Changing a minibinder against a bacterial ClbS/DfsB family protein

The target is a ClbS/DfsB family four-helix bundle protein from bacteria.

Target sequence: MTPKNKDELISEIKKHFTTLRKDLEIFPAQLANRKQLEGQIKDTKASVNNLISYLIGRGDLVLKWERNFETPEELQLPEIGFKWNELGNLAQKFYKDYDHLDFSTLKALLRENNISIIKMLENHTNKELYEKARYTKRTFGRLVQLNTSSPYKNIRSRIRKYLKNTDTKK

Starting minibinder: MSPTARRIGREHPPAKFFLDQILNLVGDGDRQIALDEFIDYLAELAKAGKITKAEEAELVDLARRRKAAR

The predicted pose of the binder on its target:
């Protein structure tokens, strides 16, 4: 569901994070660094740890953008050194940013990242999130959704596909 | 890919990069971002007179169909 207001946005983020967290809790830790899942680019592979790092990085962008809520012209989106036509390269940057952390630490950071995003959204009005464009031609609420609940849902789907295939083949 | 899309991609490389991302990114959210940014980029090219309104519309349609097909 594509959220259309603040309450729907927070609900979607919580819903998809809860289901993602449940699947991460049952994921075998010994497999977390194996590059055997579908990556962000078709026909590439990533580990669960890479995918968690990617989610943390996307959430970090949201929090960085919000810190400049009153000075949006000072931001280079999506990130300094990256254009919107370079999202695959940006994913690789996020993999590298967190590649020294283990599965348990990455899960804890993702949870803290999710909590921070929800707390930030609760401190904004629906008007600020959905009634005018900010940073780009998109509303900030839409930017948040595209960088949180959407990738939570997509990556959860890839994790579940991997677990199902591993069970049936092993 | 249409002759128009091939020519515009050669003359304006970001257009090709966006079209490639729409095809190759796995996440629906990322593909939606790529589509939205491409539409904005094409509008700027048309405003600058670098492509026609007809060419803009053709490439928007191509990108929407590509996103729908994966």
């Amino acid at each position: 569901m594509t959220p259309k207001n603040k309450d729907e946005l927070i609900s979607e983020i919580k819903k998809h994070f809860t289901t993602l967290r449940k699947d991460l809790e049952i994921f075998p830790a010994q497999l977390a660094n194996r590059k055997q899942l579908e990556g962000q680019i078709k026909d590439t592979k990533a580990s669960v740890n890479n995918l968690i790092s990617y989610l943390i990085g996307r959430g970090d962008l949201v929090l960085k953008w919000e810190r400049n809520f009153e000075t949006p012209e000072e931001l280079q989106l999506p990130e300094i050194g990256f254009k919107w036509n370079e999202l695959g390269n940006l994913a690789q940057k996020f993999y590298k940013d967190y590649d020294h952390l283990d599965f348990s630490t990455l899960k804890a950071l993702l949870r803290e990242n999710n909590i921070s995003i929800i707390k930030m959204l609760e401190n904004h009005t629906n008007k600020e999130l959905y009634e005018k464009a900010r940073y780009t031609k998109r509303t900030f609420g839409r930017l948040v959704q595209l960088n949180t609940s959407s990738p939570y849902k997509n990556i959860r789907s890839r994790i579940r596909k991997y677990l199902k295939n591993t069970d049936t083949k092993k | 890919m249409s002759p128009t899309a091939r020519r515009i991609g050669r003359e304006h490389p970001p257009a090709k990069f966006f079209l490639d991302q729409i095809l190759n990114l796995v996440g629906d959210g990322d593909r939606q971002i790529a589509l939205d940014e491409f539409i904005d980029y094409l509008a700027e090219l048309a405003k600058a007179g670098k492509i026609t309104k007809a060419e803009e519309a053709e490439l928007v349609d191509l990108a929407r169909r590509r996103k729908a097909a994966r």

All structures and binding effects here are model predictions, and experiments might show something different.

1. In the binder's third helix, Glu37 lies against target Trp84 and forms a salt bridge with target Arg138. What does Glu37Asp do?

Result: The mutant ranks far worse, with no reliable placement on the target. Aspartate keeps the charge but is one carbon shorter, so reach probably matters here. The starting sequence remains the working design.

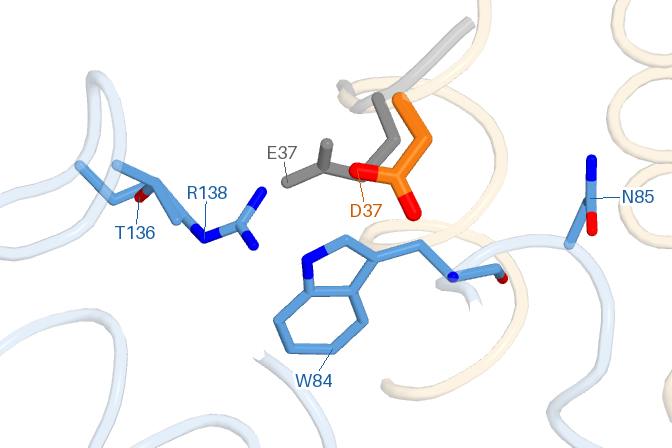
Glu37Asp, laid onto the earlier pose near target Trp84 and Arg138, with the old side chain gray, the new one orange and target residues blue. In every panel, a dashed line is a polar contact in that particular model; only those that persist from model to model count as bonds in the text.

2. Gly27, in the binder loop before the third helix, only grazes target Asn154. How does Gly27Asp fare?

Result: It ranks better and becomes the working design. Asp27 rests against Asn154 and hydrogen-bonds to target Ser150, which suggests that a short polar side chain suits this polar patch.

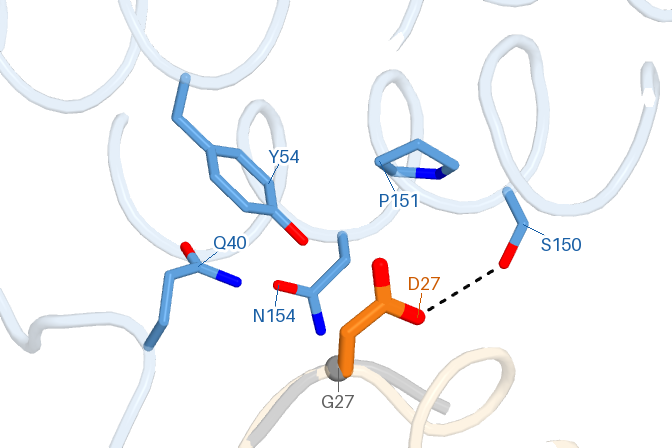
Gly27Asp with target Ser150 and Asn154.

3. Binder Ile33, in the third helix, sits against target Trp84 and Leu146. What follows from Ile33Tyr?

Result: This is expected to be a much weaker binder and is set aside. Tyr33 touches both residues and adds target Arg138, but binder Gln21 loses its hydrogen bonds to the target backbone at Glu86 and Leu87, along with its packing against Leu87. The larger ring probably pushes the neighbouring contacts apart.

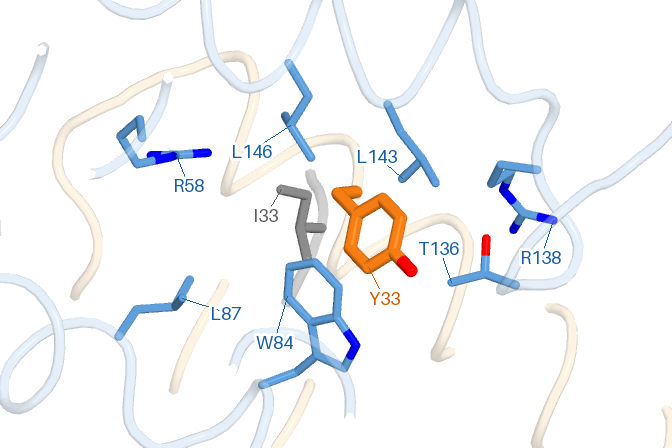
Ile33Tyr among target Trp84, Leu87, Arg138 and Leu146.

4. Early in the binder's third helix, Gly29 lightly brushes target Leu146 and Ser150. What is the effect of Gly29Arg?

Result: The change is expected to hurt badly, and no dependable complex emerges. The binder's backbone runs close to a target helix here, likely leaving too little room for arginine. Gly29 stays.

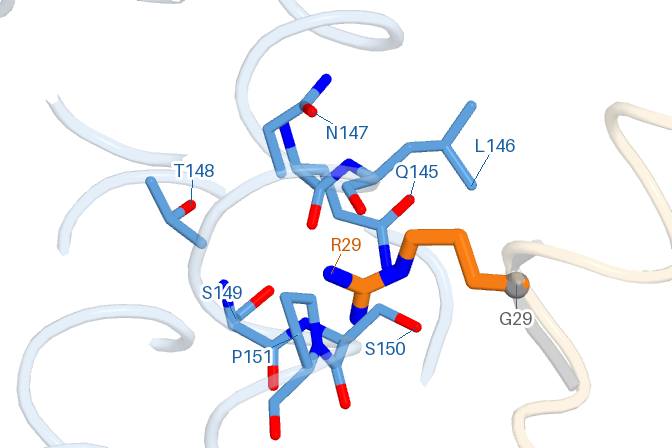
Gly29Arg, laid onto the earlier pose beside target Leu146, Ser150 and Pro151.

5. The binder's Asp27 hydrogen-bonds to target Ser150 and touches Asn154. How does Asp27Ile compare?

Result: It ranks worse, so Asp27 stays. Isoleucine touches more of the target, including Gln40, Tyr54, Pro151, Asn154 and Ile155, but gives up the hydrogen bond. A branched, greasy side chain may fit poorly among the polar groups here, however much surface it covers.

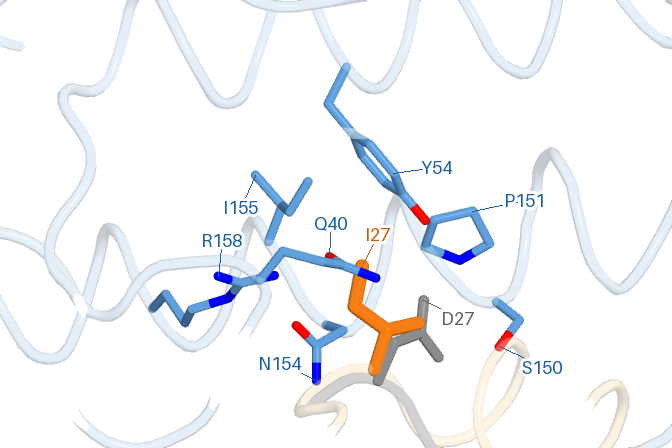
Asp27Ile with target Gln40, Tyr54, Pro151, Asn154 and Ile155.

6. Leu25, in the binder's loop, nestles against target Ile41 and Leu87. What happens with Leu25Ala?

Result: A much weaker binder is expected, with no trustworthy pose, and Leu25 is kept. Alanine's methyl group probably cannot fill the space beside those two hydrophobic side chains, which points to the leucine as an anchor.

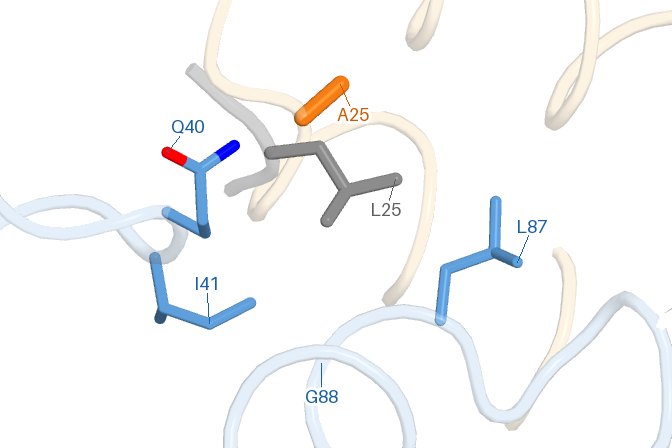
Leu25Ala, laid onto the earlier pose near target Ile41 and Leu87.

7. Binder Gly29 has only glancing contact with target Leu146 and Ser150. What does Gly29Ala bring?

Result: The change is expected to help and joins Asp27 in the working design. Ala29 meets target Ser150 and Pro151, and its backbone hydrogen-bonds to Asn154. Binder Asp27 trades Ser150 for a hydrogen bond to target Gln40 and a salt bridge with Arg158, while binder Asp36 loses its bridge to target Arg138. A methyl group seems to fit where arginine did not, and alanine also favors a helix more than glycine does.

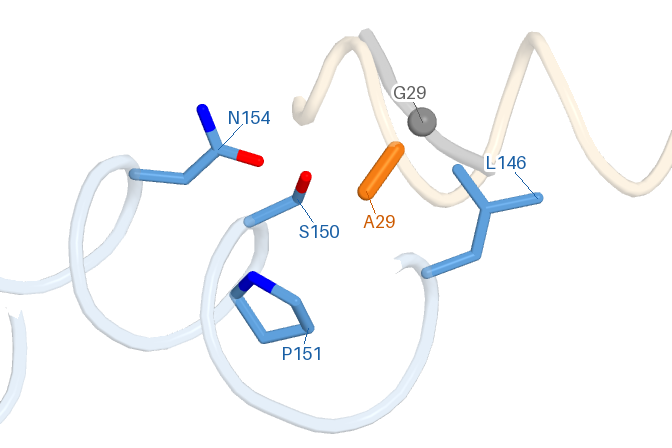
Gly29Ala with target Ser150, Pro151 and Asn154.

8. Gln32, in the binder's third helix, leans on target Leu146. What does Gln32Glu do?

Result: The ranking is about the same, and Gln32 stays. The similarly shaped glutamate keeps Leu146 and forms a salt bridge with target Arg142, and binder Asp36 regains target Arg138. Binder Ala29 loses target Ser150 and Asn154. The new bridges may add little because water competes for charged groups.

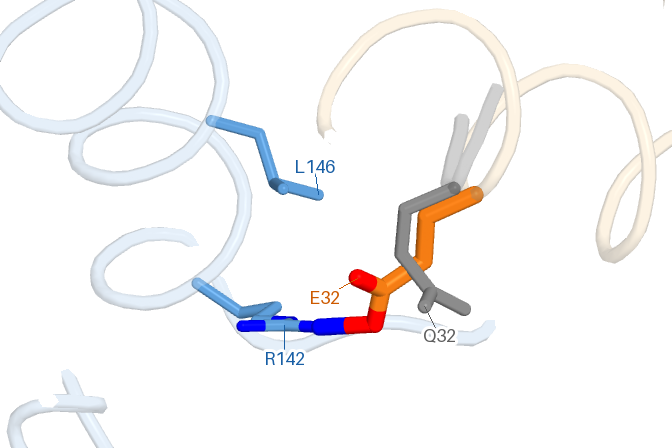
Gln32Glu with target Arg142 and Leu146.

9. Further along that helix, binder Asp40 touches target Lys137 and pairs with Arg138. How does Asp40Trp fare?

Result: It ranks far worse and is dropped. Trp40 still touches Lys137 but cannot form the salt bridge. Binder Asp36 picks up Arg138, while binder Ala29 and Asp30 lose hydrogen bonds to the target. A large neutral ring appears ill suited to this positive patch, though added bulk and lost charge cannot be separated.

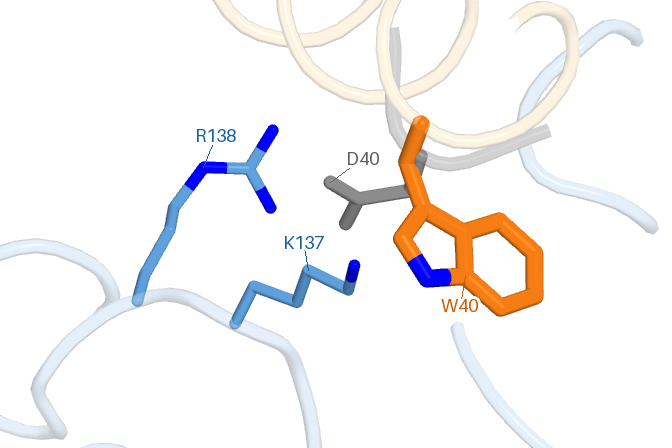
Asp40Trp with target Lys137 and Arg138.

10. Binder Asp27 now hydrogen-bonds to target Gln40, touches Asn154 and pairs with Arg158. What follows from Asp27Arg?

Result: This is expected to hurt severely, and the mutant has no convincing position on the target. A long, positive side chain near target Arg158 and Lys153 plausibly brings both repulsion and crowding. Asp27 is retained.

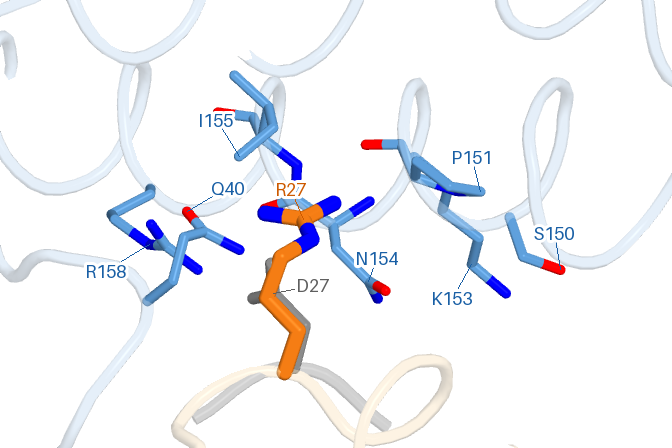
Asp27Arg, laid onto the earlier pose near target Gln40, Lys153, Asn154 and Arg158.

11. Phe17, in the binder's second helix, rests against target Asn85. What is the effect of Phe17Asp?

Result: The mutant is expected to be a stronger binder, so the working design now carries Asp17, Asp27 and Ala29. Aspartate keeps the contact with Asn85 and adds a hydrogen bond to it. This spot may simply suit a polar side chain better than a hydrophobic ring.

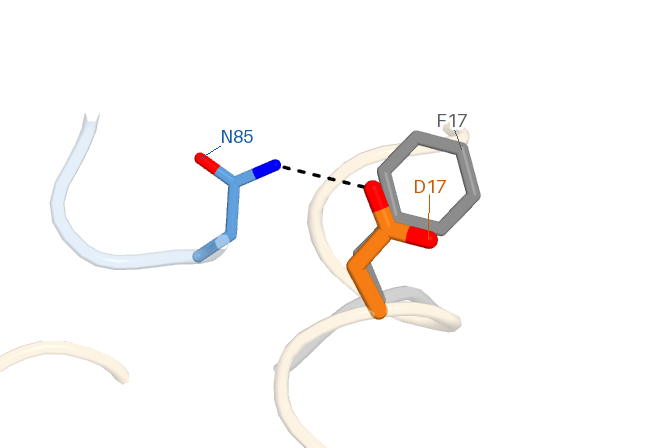
Phe17Asp with target Asn85.

12. Next door, binder Phe18 lies against target Trp84 and Asn85. What happens with Phe18Leu?

Result: It ranks far worse, and Phe18 stays. Leu18 touches Asn85 but no longer reaches Trp84, and binder Asp27 loses its links to target Gln40 and Arg158. Hydrophobicity alone seems insufficient, and the broad aromatic ring is probably needed to meet the tryptophan.

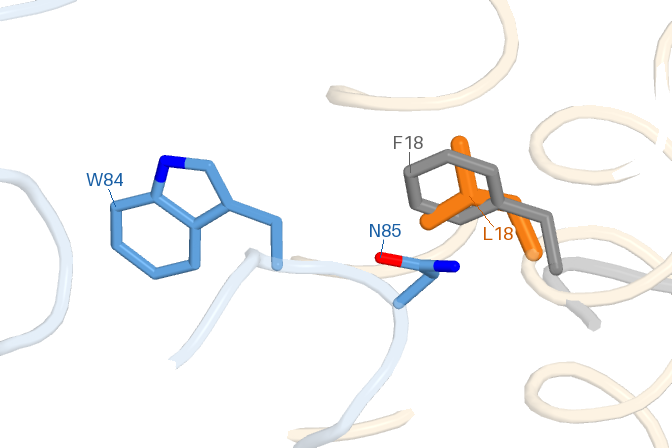
Phe18Leu with target Trp84 and Asn85.

13. Binder Asp27 still contacts target Gln40, Asn154 and Arg158. With Ala29 and Asp17 in place, what does Asp27Gly do?

Result: Little change in binding is expected, and Asp27 stays. Glycine merely grazes Asn154, but binder Val26 gains contact with Arg158 and another backbone hydrogen bond to Gln40, which may compensate. Aspartate outranked glycine earlier, so its advantage seems to depend on the rest of the binder.

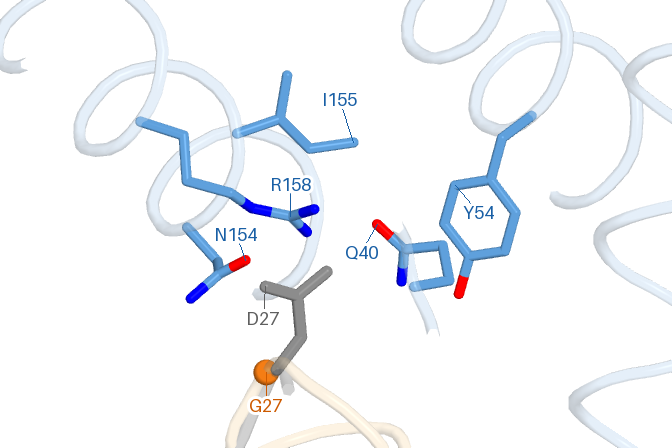
Asp27Gly with target Gln40, Asn154 and Arg158.

14. How does Asp27Ser compare, replacing the binder aspartate that bonds to target Gln40 and Arg158?

Result: It ranks about level, leaving the working design unchanged. Ser27 only skims target Gln40, Tyr54 and Asn154, while binder Val26 again touches Arg158. The salt bridge appears dispensable when the replacement is small.

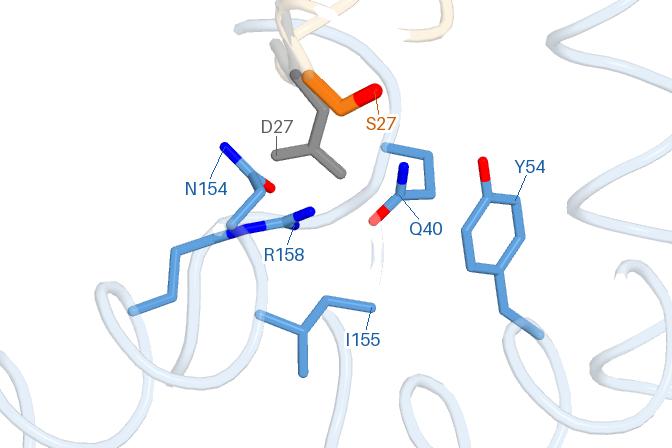
Asp27Ser with target Gln40, Tyr54, Asn154 and Arg158.

15. Binder Asp17 touches target Asn85 and hydrogen-bonds to it. What follows from Asp17Arg?

Result: The change is expected neither to help nor to hurt appreciably, and Asp17 is kept. Arg17 touches Asn85 and comes near the like-charged target Lys83, while the backbone of binder Pro14 gains a hydrogen bond to Asn85. Since either charge serves, the earlier gain may owe more to replacing phenylalanine with something polar than to aspartate itself.

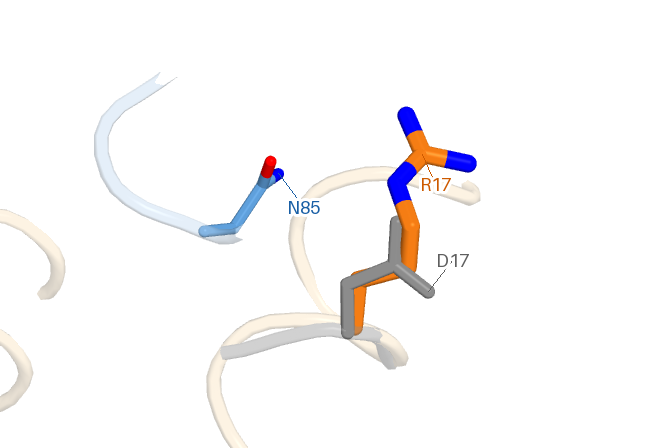
Asp17Arg with target Asn85.

16. In the binder's loop, Val26 touches target Glu38, Gln40 and Ile41, and its backbone hydrogen-bonds to that of Gln40. What does Val26Gly do?

Result: The mutant ranks much the same, so Val26 stays. Gly26 loses the side-chain packing but keeps the backbone bond and adds one to target Arg158. Binder Asp27 shifts from Gln40 and Arg158 to target Tyr54 and Arg58. The backbone seems to matter more here than the side chain.

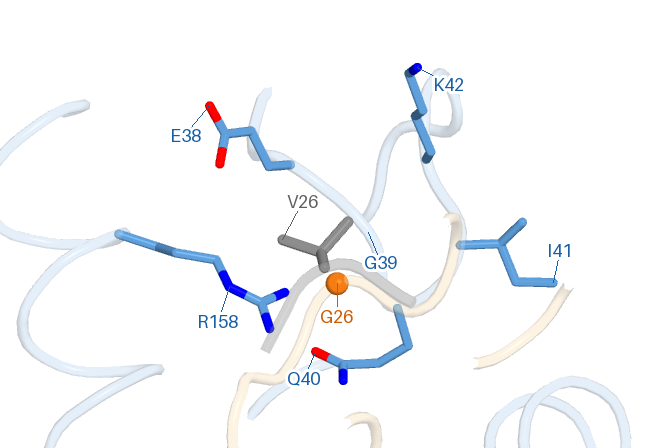
Val26Gly with target Glu38, Gln40, Ile41 and Arg158.

17. Starting again from binder Val26, which lies along target Glu38, Gln40 and Ile41, how does Val26Ser fare?

Result: Binding is expected to be similar, and valine is retained. Ser26 hydrogen-bonds to Glu38 and to the target backbone at Gly39 and Lys42, while binder Glu44 loses its salt bridge with target Lys137. The backbone bond to Gln40 persists with valine, glycine and serine alike, which may explain this tolerance.

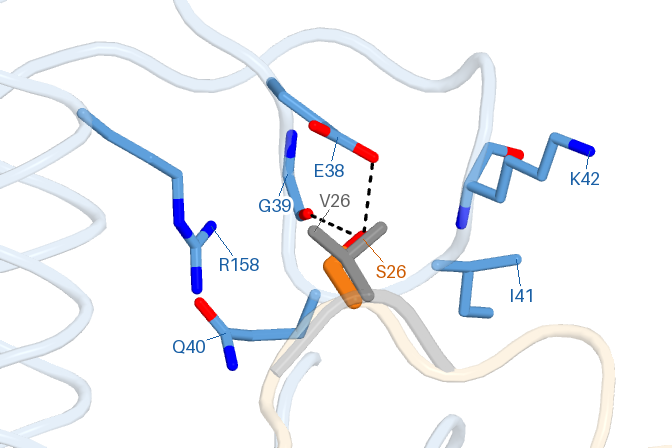
Val26Ser with target Glu38, Gly39, Gln40 and Lys42.

18. Binder Gln32 rests against target Leu146. What is the effect of Gln32Tyr?

Result: A weaker binder is expected, and Gln32 stays. Tyr32 keeps the Leu146 contact, and binder Asp36 and Asp40 gain salt bridges with target Lys137, but binder Ala29 loses target Ser150, Pro151 and Asn154. The ring may nudge the helix out of place, a cost that glutamate's slimmer shape would avoid.

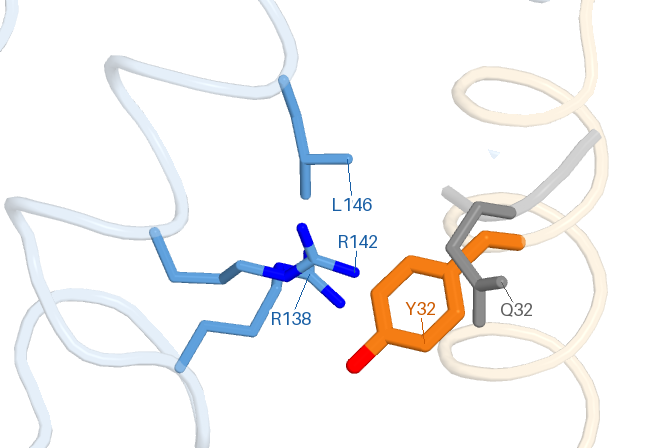
Gln32Tyr with target Arg138, Arg142 and Leu146.

19. Binder Asp27 bonds to target Gln40 and Arg158 and touches Asn154. What happens with Asp27Glu?

Result: The ranking barely moves, and Asp27 stays. Glu27 keeps both bonds and lies against target Gln40 and Tyr54 instead of Asn154. Binder Gln21 loses its hydrogen bond to target Glu86. The loop apparently accommodates an acid of either length, unlike helical position 37.

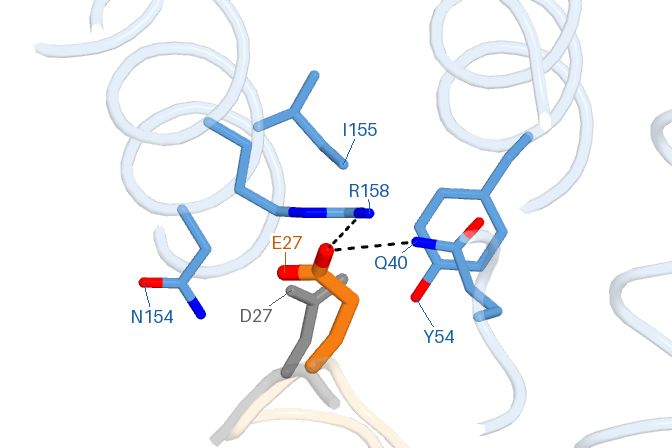
Asp27Glu with target Gln40, Tyr54, Asn154 and Arg158.

The best design overall is the mutant from step 11, which carries Phe17Asp, Gly27Asp and Gly29Ala. It ranks far better than the starting minibinder, and its interface is predicted with confidence.

Final sequence: MSPTARRIGREHPPAKDFLDQILNLVDDADRQIALDEFIDYLAELAKAGKITKAEEAELVDLARRRKAAR

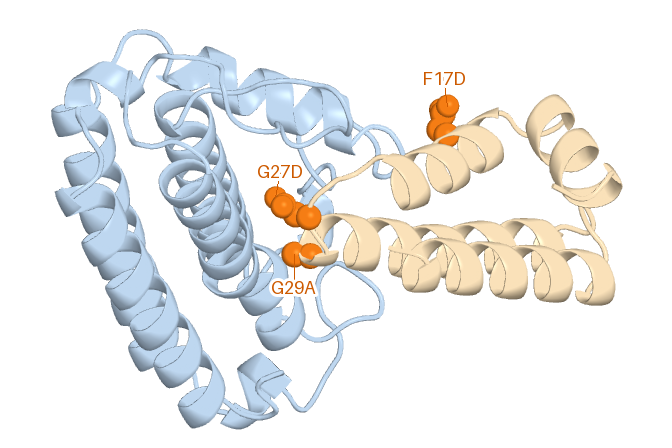
The whole final complex, with the target pale blue, the binder pale orange and the side chains that differ from the start as orange spheres.

The predictions favor a closely fitted hydrophobic center against this target. That means an aromatic ring at binder position 18 against target Trp84, leucine at 25 against target Ile41 and Leu87, and a compact isoleucine at 33 against target Trp84, Leu87 and Leu146. Shrinking the first two or enlarging the third is expected to hurt greatly.

Beside that center, the predictions favor acids facing target Lys137 and Arg138, with glutamate's full reach at binder position 37 and aspartate over tryptophan at 40. Position 29, close against target Ser150 and Pro151, does best with alanine and appears to lack room for arginine. Binder Gln21 bonds to the target backbone at Trp84, Glu86 and Leu87, and binder Asp30 to target Gln40, Tyr54 and Arg58. Both look worth preserving, although neither was changed.

The remaining binder positions allow more choice. Position 17 favors a polar residue of either charge over phenylalanine, and 26 accepts valine, glycine or serine. Position 27 takes a small or acidic residue but disfavors isoleucine and especially arginine, while 32 takes glutamine or glutamate over tyrosine. Extra contacts alone do not earn a better ranking, and the predictions favor side chains that fit their own site without disturbing the hydrophobic center.